Engineer: The target is RsfS from Eubacteriales, a ribosomal silencing factor, and the binder is a nanobody.

Target sequence: MVDKKILDLATQIAGILEEKKAQDVRIFRVADRTVIADYFVIATGTSSTHVKALTDEVEFKLGEEGKYPTHSEGYDHAGWIVLDYDSILVHVFQKDSREFFKLEKLWADAEEIKSHMDAKKEGNGK

Starting nanobody: DVQLVESGGGLVQPGGSLRLSCAASESDFSRSIMAWYRQGPGEQRELVAVITVKGLALYADSVKGRFTISRDNAKNMVYLLMSNLRPEDTAVYYCNRLWNGPWGQGTQVTVSS

Folding the sequences together gives this model.
């Protein structure tokens, strides 16, 4: 269904970020809390260079499938980069910025999607 | 060059409200995360609130629930509505792109009985 397709894309993005060693990758369903997007994908990079590399990789991989962000912001400083895929907002923070802003706690009742963590358990040999 | 003009500061009693405005002349304003900062007497400039192009707003813990940031992308304006003001909110307030310079003159907010 349409929501399944959007969730699959959010999960794909989380997988790309995890493959590139992003920390603490989480997915939240926010459709019932805001009109801004249906899902947030939130991740942490270890440096400004790593944050840029993470978002570059998302854009590269999705671009191979003809999918492009309608907007991006924050790239120059890379303390917090946002990629806007309409129904999905991708947020990649440096650690200090993530701890400061606490975006994932903005709506305490938002559903967290954990299926990408299950794939991580099965595939990546913890 | 970015030109930033903050306004709306003043003297207010504890518990009062003020609305700050920021006019930016940068043509790329609508593609930037915008922020309000403040610098109190003898203190370092600190981040107060941010707002993304799409309107997602986030706040420092010290002002959460009392301050509201907003933006008008068509007019290149950022606003900060400050409610339930406290003496510790006394500072010069600045707007800018998140983690960027140069800085404007700022606008003084003084909360005093």
């Amino acid at each position: 269904m349409v929501d399944k397709k959007i969730l699959d894309l959010a999960t794909q993005i989380a997988g790309i970020l995890e493959e590139k060693k992003a920390q603490d990758v989480r997915i939240f369903r926010v459709a019932d809390r805001t009109v801004i997007a249906d899902y947030f994908v939130i991740a942490t990079g270890t440096s400004s260079t790593h944050v840029k590399a993470l978002t570059d990789e998302v854009e590269f991989k999705l671009g191979e499938e003809g999918k492009y962000p309608t907007h991006s912001e924050g790239y120059d400083h890379a303390g917090w980069i946002v990629l806007d895929y309409d129904s999905i907002l991708v947020h990649v923070f440096q650690k200090d910025s993530r701890e400061f802003f606490k975006l994932e706690k903005l709506w305490a009742d938002a559903e967290e999607i954990k299926s990408h963590m299950d794939a991580k358990k099965e595939g990546n040999g913890k | 060059d970015v030109q930033l003009v903050e306004s709306g500061g003043g003297l207010v009693q504890p518990g009062g409200s003020l609305r700050l405005s920021c006019a930016a002349s940068e043509s790329d304003f609508s593609r930037s995360i915008m922020a309000w900062y403040r610098q109190g007497p003898g203190e370092q400039r600190e981040l107060v609130a941010v707002i993304t192009v799409k309107g997602l707003a986030l706040y420092a813990d010290s002002v959460k629930g009392r301050f509201t940031i907003s933006r008008d992308n068509a007019k290149n304006m950022v606003y900060l509505l400050m409610s339930n003001l406290r003496p510790e909110d006394t500072a010069v307030y600045y707007c800018n792109r998140l983690w960027n310079g140069p800085w404007g003159q700022g606008t003084q907010v003084t909360v005093s009985s």

Where is the site?

Analyst: It spans the target's strand residues, including Phe40, His71, Glu73, Trp80, Val82 and Asp84, a helical region bearing Phe100, Phe101, Leu103 and Leu106, and nearby loops. Numbering is sequential along each chain, with no antibody scheme. All structures and binding changes here are computed predictions, not laboratory measurements. Each trial modifies the running best and is compared with it.

Engineer: The first trial is Val50→Ile, in the binder's CDR2. What happens?

Analyst: It is predicted to bind much more weakly. Val50 lies against the target's Trp80 and Phe101, while the isoleucine variant has no reliable pose. Even one extra carbon may crowd these rings, although the uncertain structure cannot confirm that.

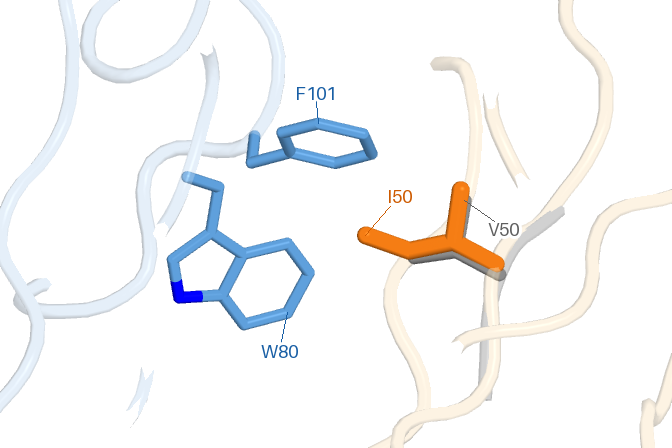
Val50→Ile, overlaid on the earlier pose beside the target's Trp80 and Phe101, with the old side chain gray, the new one orange and target residues blue. The close-ups each come from a single predicted structure, whose polar contacts are dashed; the description keeps to bonds found in a majority of the models.

Engineer: What about Leu58→Phe, also in CDR2?

Analyst: Predicted binding is far weaker. Leu58 nestles among the target's Trp80, Phe101, Leu103 and Leu106, and with phenylalanine the complex cannot be modelled with confidence. The chemistry stays hydrophobic, so the rigid ring's shape is the likely problem.

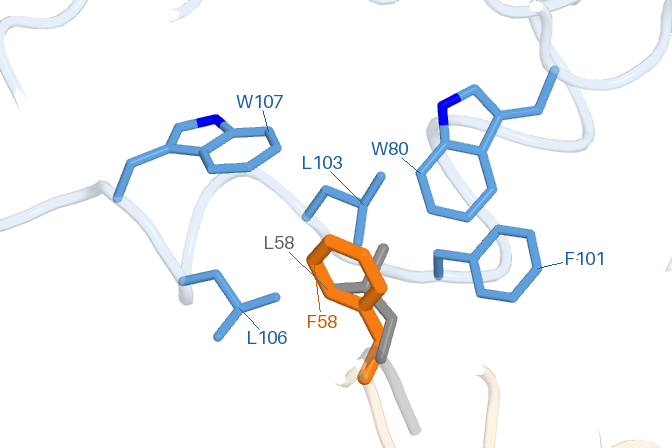
Leu58→Phe with the target's Trp80, Phe101, Leu103, Leu106 and Trp107.

Engineer: And Ser32→His, in CDR1?

Analyst: It is predicted to bind about as tightly as before. Both side chains merely graze the target's Glu73, so the imidazole apparently finds little to do. Serine stays.

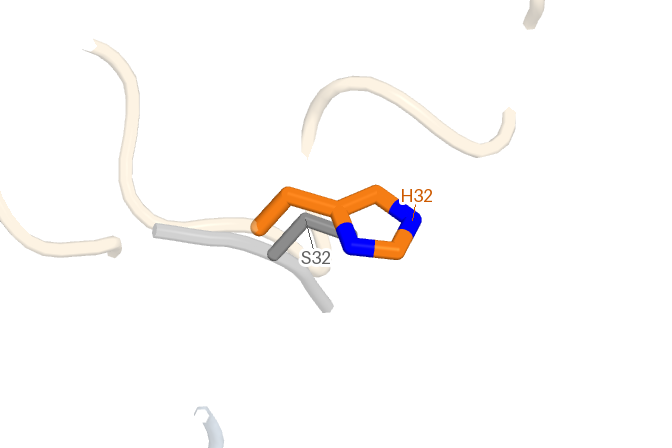
Ser32→His, with no target residue near enough to be drawn.

Engineer: How does Leu58→Met fare?

Analyst: This variant is predicted to bind more weakly. Methionine meets the same target residues as leucine, namely Trp80, Phe101, Leu103 and Leu106, so the contacts don't explain the drop. An unbranched, flexible chain may fill the space less snugly.

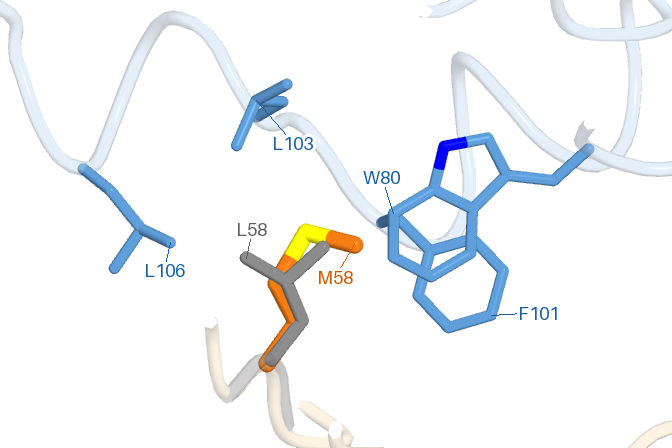
Leu58→Met among the target's Trp80, Phe101, Leu103 and Leu106.

Engineer: In CDR3, what does Trp99→Gly do?

Analyst: The nanobody is predicted to bind much more weakly. Trp99 spreads over the target's His77, Gly79, Trp80, Ser97 and Phe101, and no dependable pose emerges with glycine. Glycine both removes the side chain and loosens the backbone, and either could be responsible.

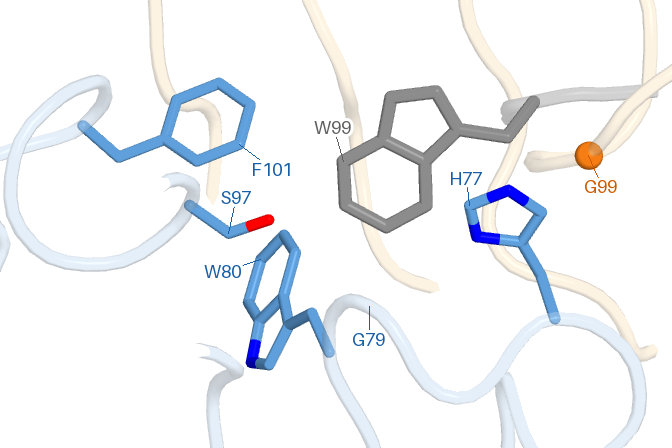
Trp99→Gly with the target's His77, Gly79, Trp80, Ser97 and Phe101.

Engineer: Back in CDR2, what comes of Leu56→Trp?

Analyst: It too is predicted to bind far more weakly. Leu56 rests on the target's Phe40 and Leu103, whereas the tryptophan variant's placement is uncertain. The indole is probably too bulky for this hydrophobic patch. The starting design remains the running best.

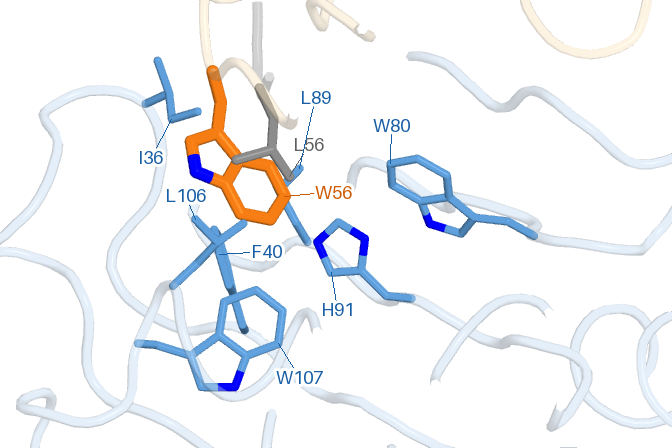
Leu56→Trp amid target residues including Ile36, Phe40, Leu106 and Trp107.

Engineer: What about Thr52→Ile, in the same loop?

Analyst: This design is predicted to bind more tightly and becomes the running best. Thr52 lies on the target's Trp80, and isoleucine keeps that contact while also reaching Val82. Both residues branch at the beta carbon, but isoleucine is longer and has no hydroxyl, which plausibly suits these nonpolar neighbours.

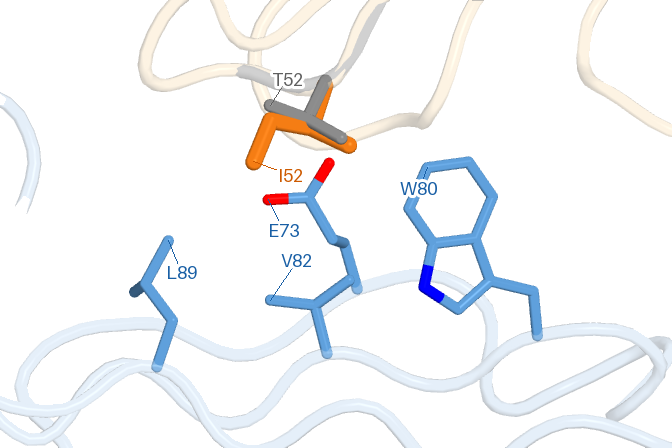
Thr52→Ile near the target's Glu73, Trp80, Val82 and Leu89.

Engineer: With Ile52 in place, how does Leu58→Ile do?

Analyst: It is predicted to bind more tightly, so Ile58 is carried forward too. In this background leucine touches the target's Trp80, Phe101 and Leu103, and isoleucine keeps only the aromatic partners. Nearby, the binder's Leu56 gains the target's Trp107, while the binder's Val50 leaves Trp80. Moving the branch point may let the whole loop settle better.

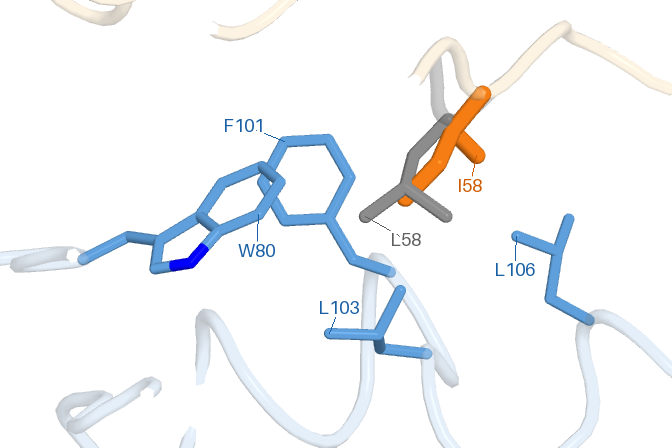
Leu58→Ile with the target's Trp80, Phe101, Leu103 and Leu106.

Engineer: And the same replacement nearby, Leu56→Ile?

Analyst: There, predicted binding is weaker. Leu56 now touches the target's Ile36, Phe40, Leu103, Leu106 and Trp107. Isoleucine gives up both leucines, although the binder's Lys54 picks up the target's Leu89. Branching farther from the backbone seems to help Leu56 reach the helical side of the patch, so it stays.

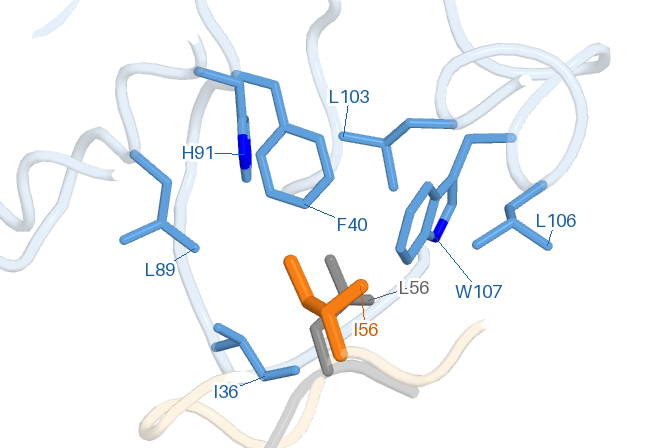
Leu56→Ile with target residues including Ile36, Phe40, Leu103, Leu106 and Trp107.

Engineer: What does Ile52→Val give?

Analyst: A design predicted to bind more weakly. Valine still meets the target's Trp80 but falls short of Val82, just as threonine does. Since valine is nonpolar too, isoleucine's advantage seems to depend on its extra reach. Ile52 stays.

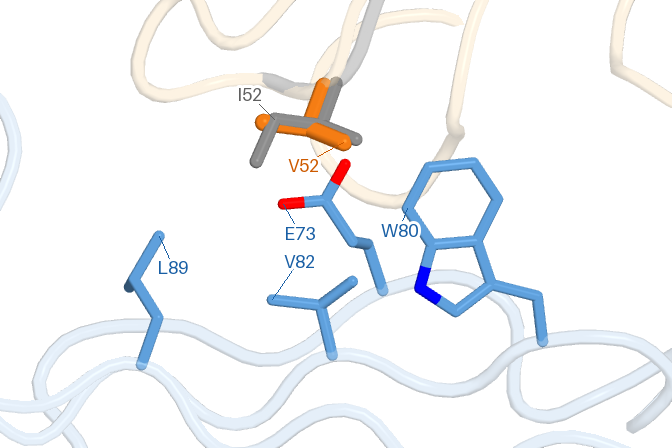
Ile52→Val near the target's Glu73, Trp80, Val82 and Leu89.

Engineer: How about Ile58→Tyr?

Analyst: With tyrosine, the nanobody is predicted to bind more weakly. Isoleucine bridges the target's Trp80 and Phe101, while tyrosine lies against Phe100 and Phe101 and loses Trp80. Together with the phenylalanine result, this suggests that a ring fits poorly here, despite the aromatic surroundings.

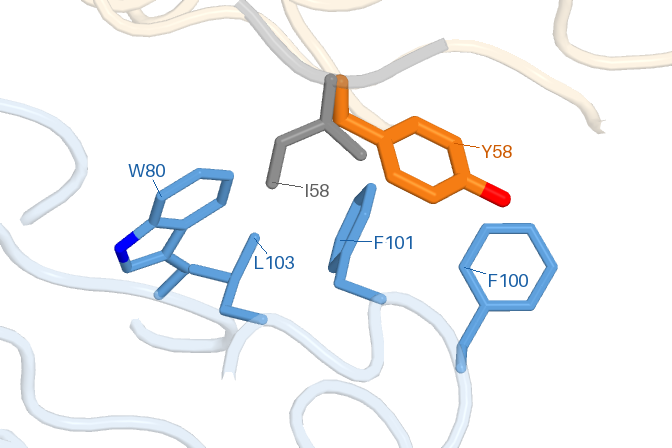
Ile58→Tyr with the target's Trp80, Phe100, Phe101 and Leu103.

Engineer: What happens with Lys54→Met, in CDR2?

Analyst: Predicted binding falls sharply. Lys54 forms a salt bridge with the target's Asp84, lies against Ile36 and Asp84, and hydrogen-bonds to the backbone of Ile36 and Asp86. The methionine variant gives no trustworthy pose. Methionine is also long but lacks the charged amino group, so those polar interactions probably anchor the loop.

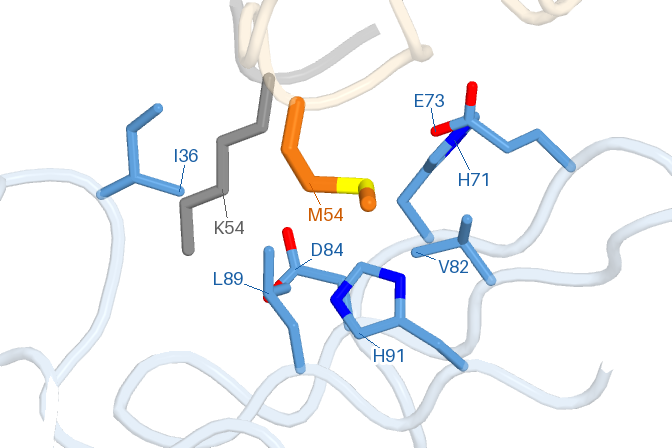
Lys54→Met, overlaid on the earlier pose, near target residues including Ile36, Val82, Asp84 and Leu89.

Engineer: And Ala57→Lys, in that loop as well?

Analyst: It is predicted to bind more weakly. Alanine and lysine each only brush the target's Leu106, though the binder's Ile58 regains the target's Leu103. The new charge has no evident partner, but the contacts offer no clear reason for the loss. Alanine stays.

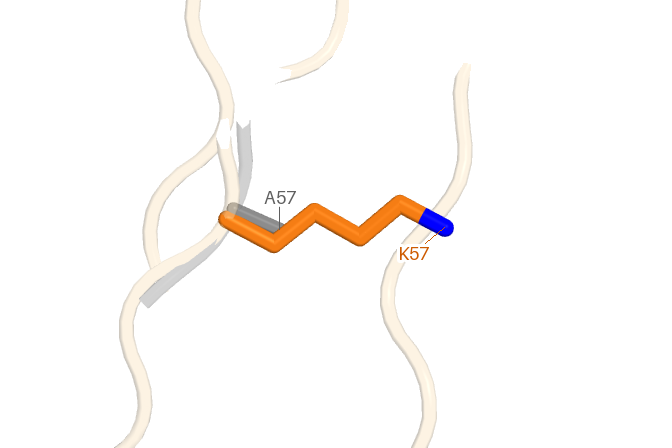
Ala57→Lys, with no target residue close enough to appear.

Engineer: What is the result of Val50→Tyr?

Analyst: The variant is predicted to bind much more weakly. In the running best, Val50 touches the target's Phe101, and tyrosine trades that for Trp80. Both larger residues tried here fare badly, which suggests there is little spare room.

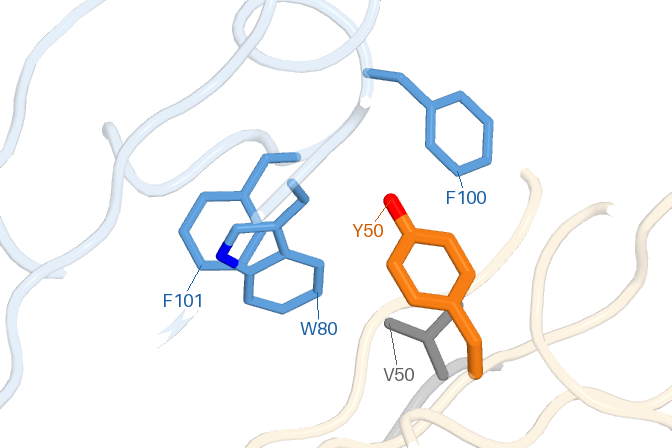
Val50→Tyr with the target's Trp80, Phe100 and Phe101.

Engineer: And Val53→Tyr, further along CDR2?

Analyst: That one is predicted to bind more tightly, making it the running best. Val53 lies against the target's His71 and Glu73, and its backbone hydrogen-bonds to Glu73. Tyrosine keeps that bond and the His71 contact but no longer packs against Glu73. It gains no new partner, so the explanation is tentative: its broad ring may cover the histidine better.

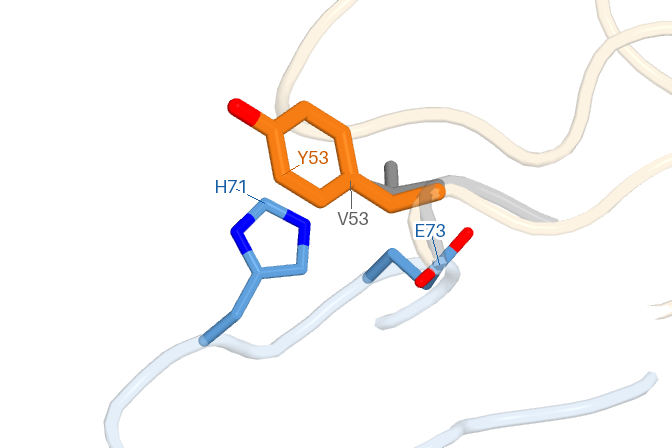
Val53→Tyr beside the target's His71 and Glu73.

Engineer: With Tyr53 carried forward, what does Arg31→Tyr do in CDR1?

Analyst: Predicted binding is essentially unchanged. The binder's residue 31 forms a backbone-to-backbone hydrogen bond with the target's Gly74 in both versions. Tyrosine adds contact with His71 to no apparent benefit, so the main chain seems to matter more here. Arginine stays.

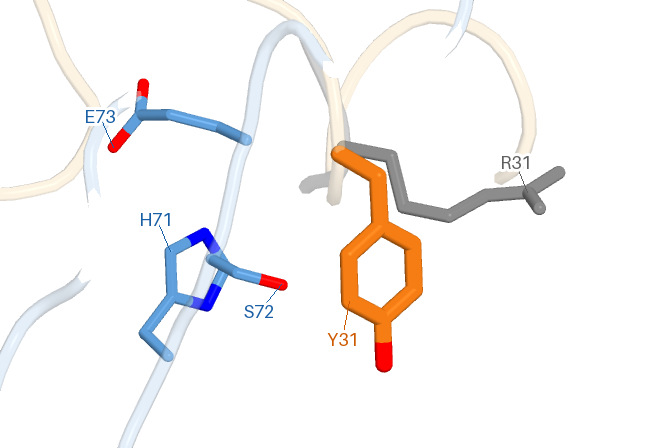
Arg31→Tyr near the target's His71, Ser72 and Glu73.

Engineer: How does Trp99→Asn fare in CDR3?

Analyst: It is predicted to bind about equally well. Asparagine keeps contact with the target's His77 but gives up Gly79, Trp80, Ser97 and Phe101, so the contacts don't account for the tie. Trp99 stays, though its ring appears dispensable in this design. Glycine's poor showing may reflect backbone flexibility, or the earlier design's greater reliance on this position.

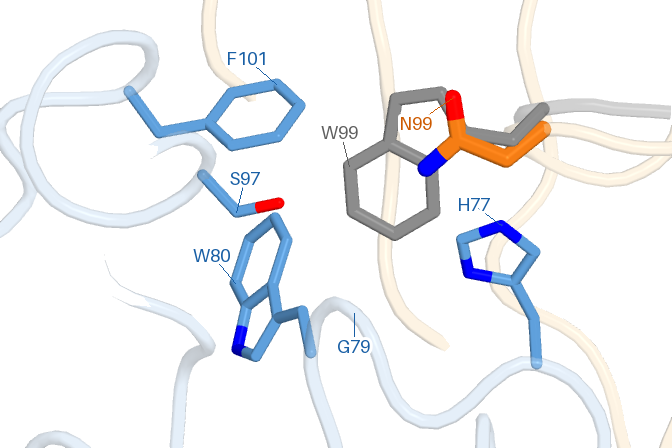
Trp99→Asn with the target's His77, Gly79, Trp80, Ser97 and Phe101.

Engineer: What about Ile33→Glu, in CDR1?

Analyst: Glutamate gives a design predicted to bind more weakly. Like isoleucine, it lies against the target's Glu73 and Trp80, but it brings a negative charge close to Glu73. Repulsion is the likely cost, and a regained contact between the binder's Ile58 and the target's Leu103 does not rescue it.

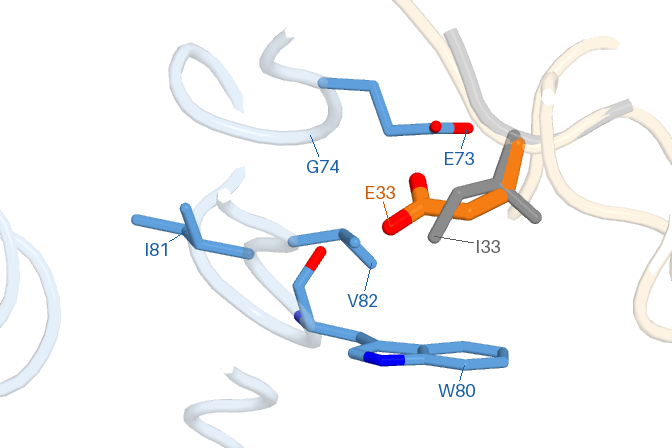
Ile33→Glu near target residues including Glu73, Trp80 and Val82.

Engineer: And Ile58→Met?

Analyst: It is predicted to bind more weakly, so isoleucine stays. Methionine keeps the target's Trp80 and Phe101 and adds Leu103, yet trails isoleucine as it trails leucine. A compact, branched shape seems to matter more here than touching additional residues.

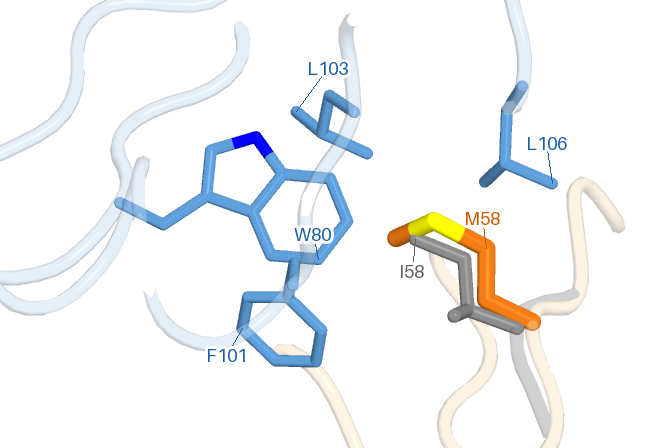
Ile58→Met with the target's Trp80, Phe101, Leu103 and Leu106.

Engineer: Which design is best overall?

Analyst: The one carrying Thr52→Ile/Val53→Tyr/Leu58→Ile, all in CDR2. It is predicted to bind much more tightly than the starting nanobody, and its interface is modelled with confidence.

Final nanobody: DVQLVESGGGLVQPGGSLRLSCAASESDFSRSIMAWYRQGPGEQRELVAVIIYKGLAIYADSVKGRFTISRDNAKNMVYLLMSNLRPEDTAVYYCNRLWNGPWGQGTQVTVSS

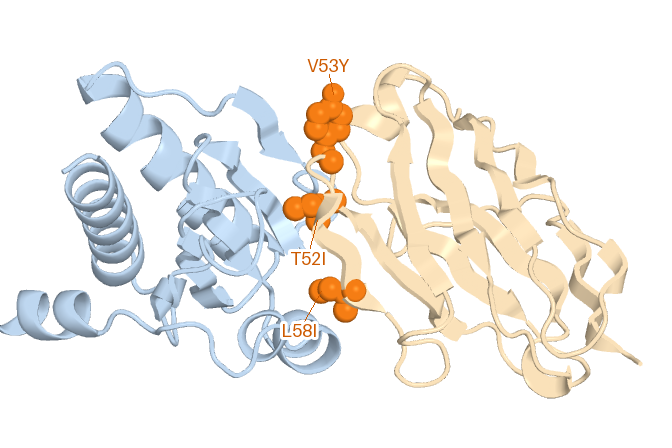
The whole final complex, with the target pale blue, the binder pale orange and the side chains that differ from the start as orange spheres.

Engineer: So what does this target want from a binder?

Analyst: The predictions favor closely fitted aliphatic side chains in CDR2. The binder's Val50 is small enough to sit against the target's Phe101, Ile52 reaches across Trp80 and Val82, Leu56 covers Phe40, Leu106 and Trp107, and Ile58 bridges Trp80 and Phe101. On the more polar side, they favor the binder's Lys54 paired with the target's Asp84, Tyr53 against His71, and uncharged Ile33 beside Glu73.

The binder's backbone at positions 30, 31 and 53 hydrogen-bonds to the target's His71, Gly74 and Glu73, respectively. Its framework Leu47 and CDR3 Leu98 also rest on the target's Phe101, though neither is varied here. Binder positions 31 and 32 tolerate the replacements tried, and position 99 accepts asparagine in the improved design.

In the binder, the predictions argue against enlarging Val50, shortening Ile52, removing Lys54's charge, and placing tryptophan or isoleucine at 56, rings or methionine at 58, lysine at 57, glutamate at 33 or glycine at 99. Across the target's hydrophobic face, they favor the right length and branching over sheer bulk.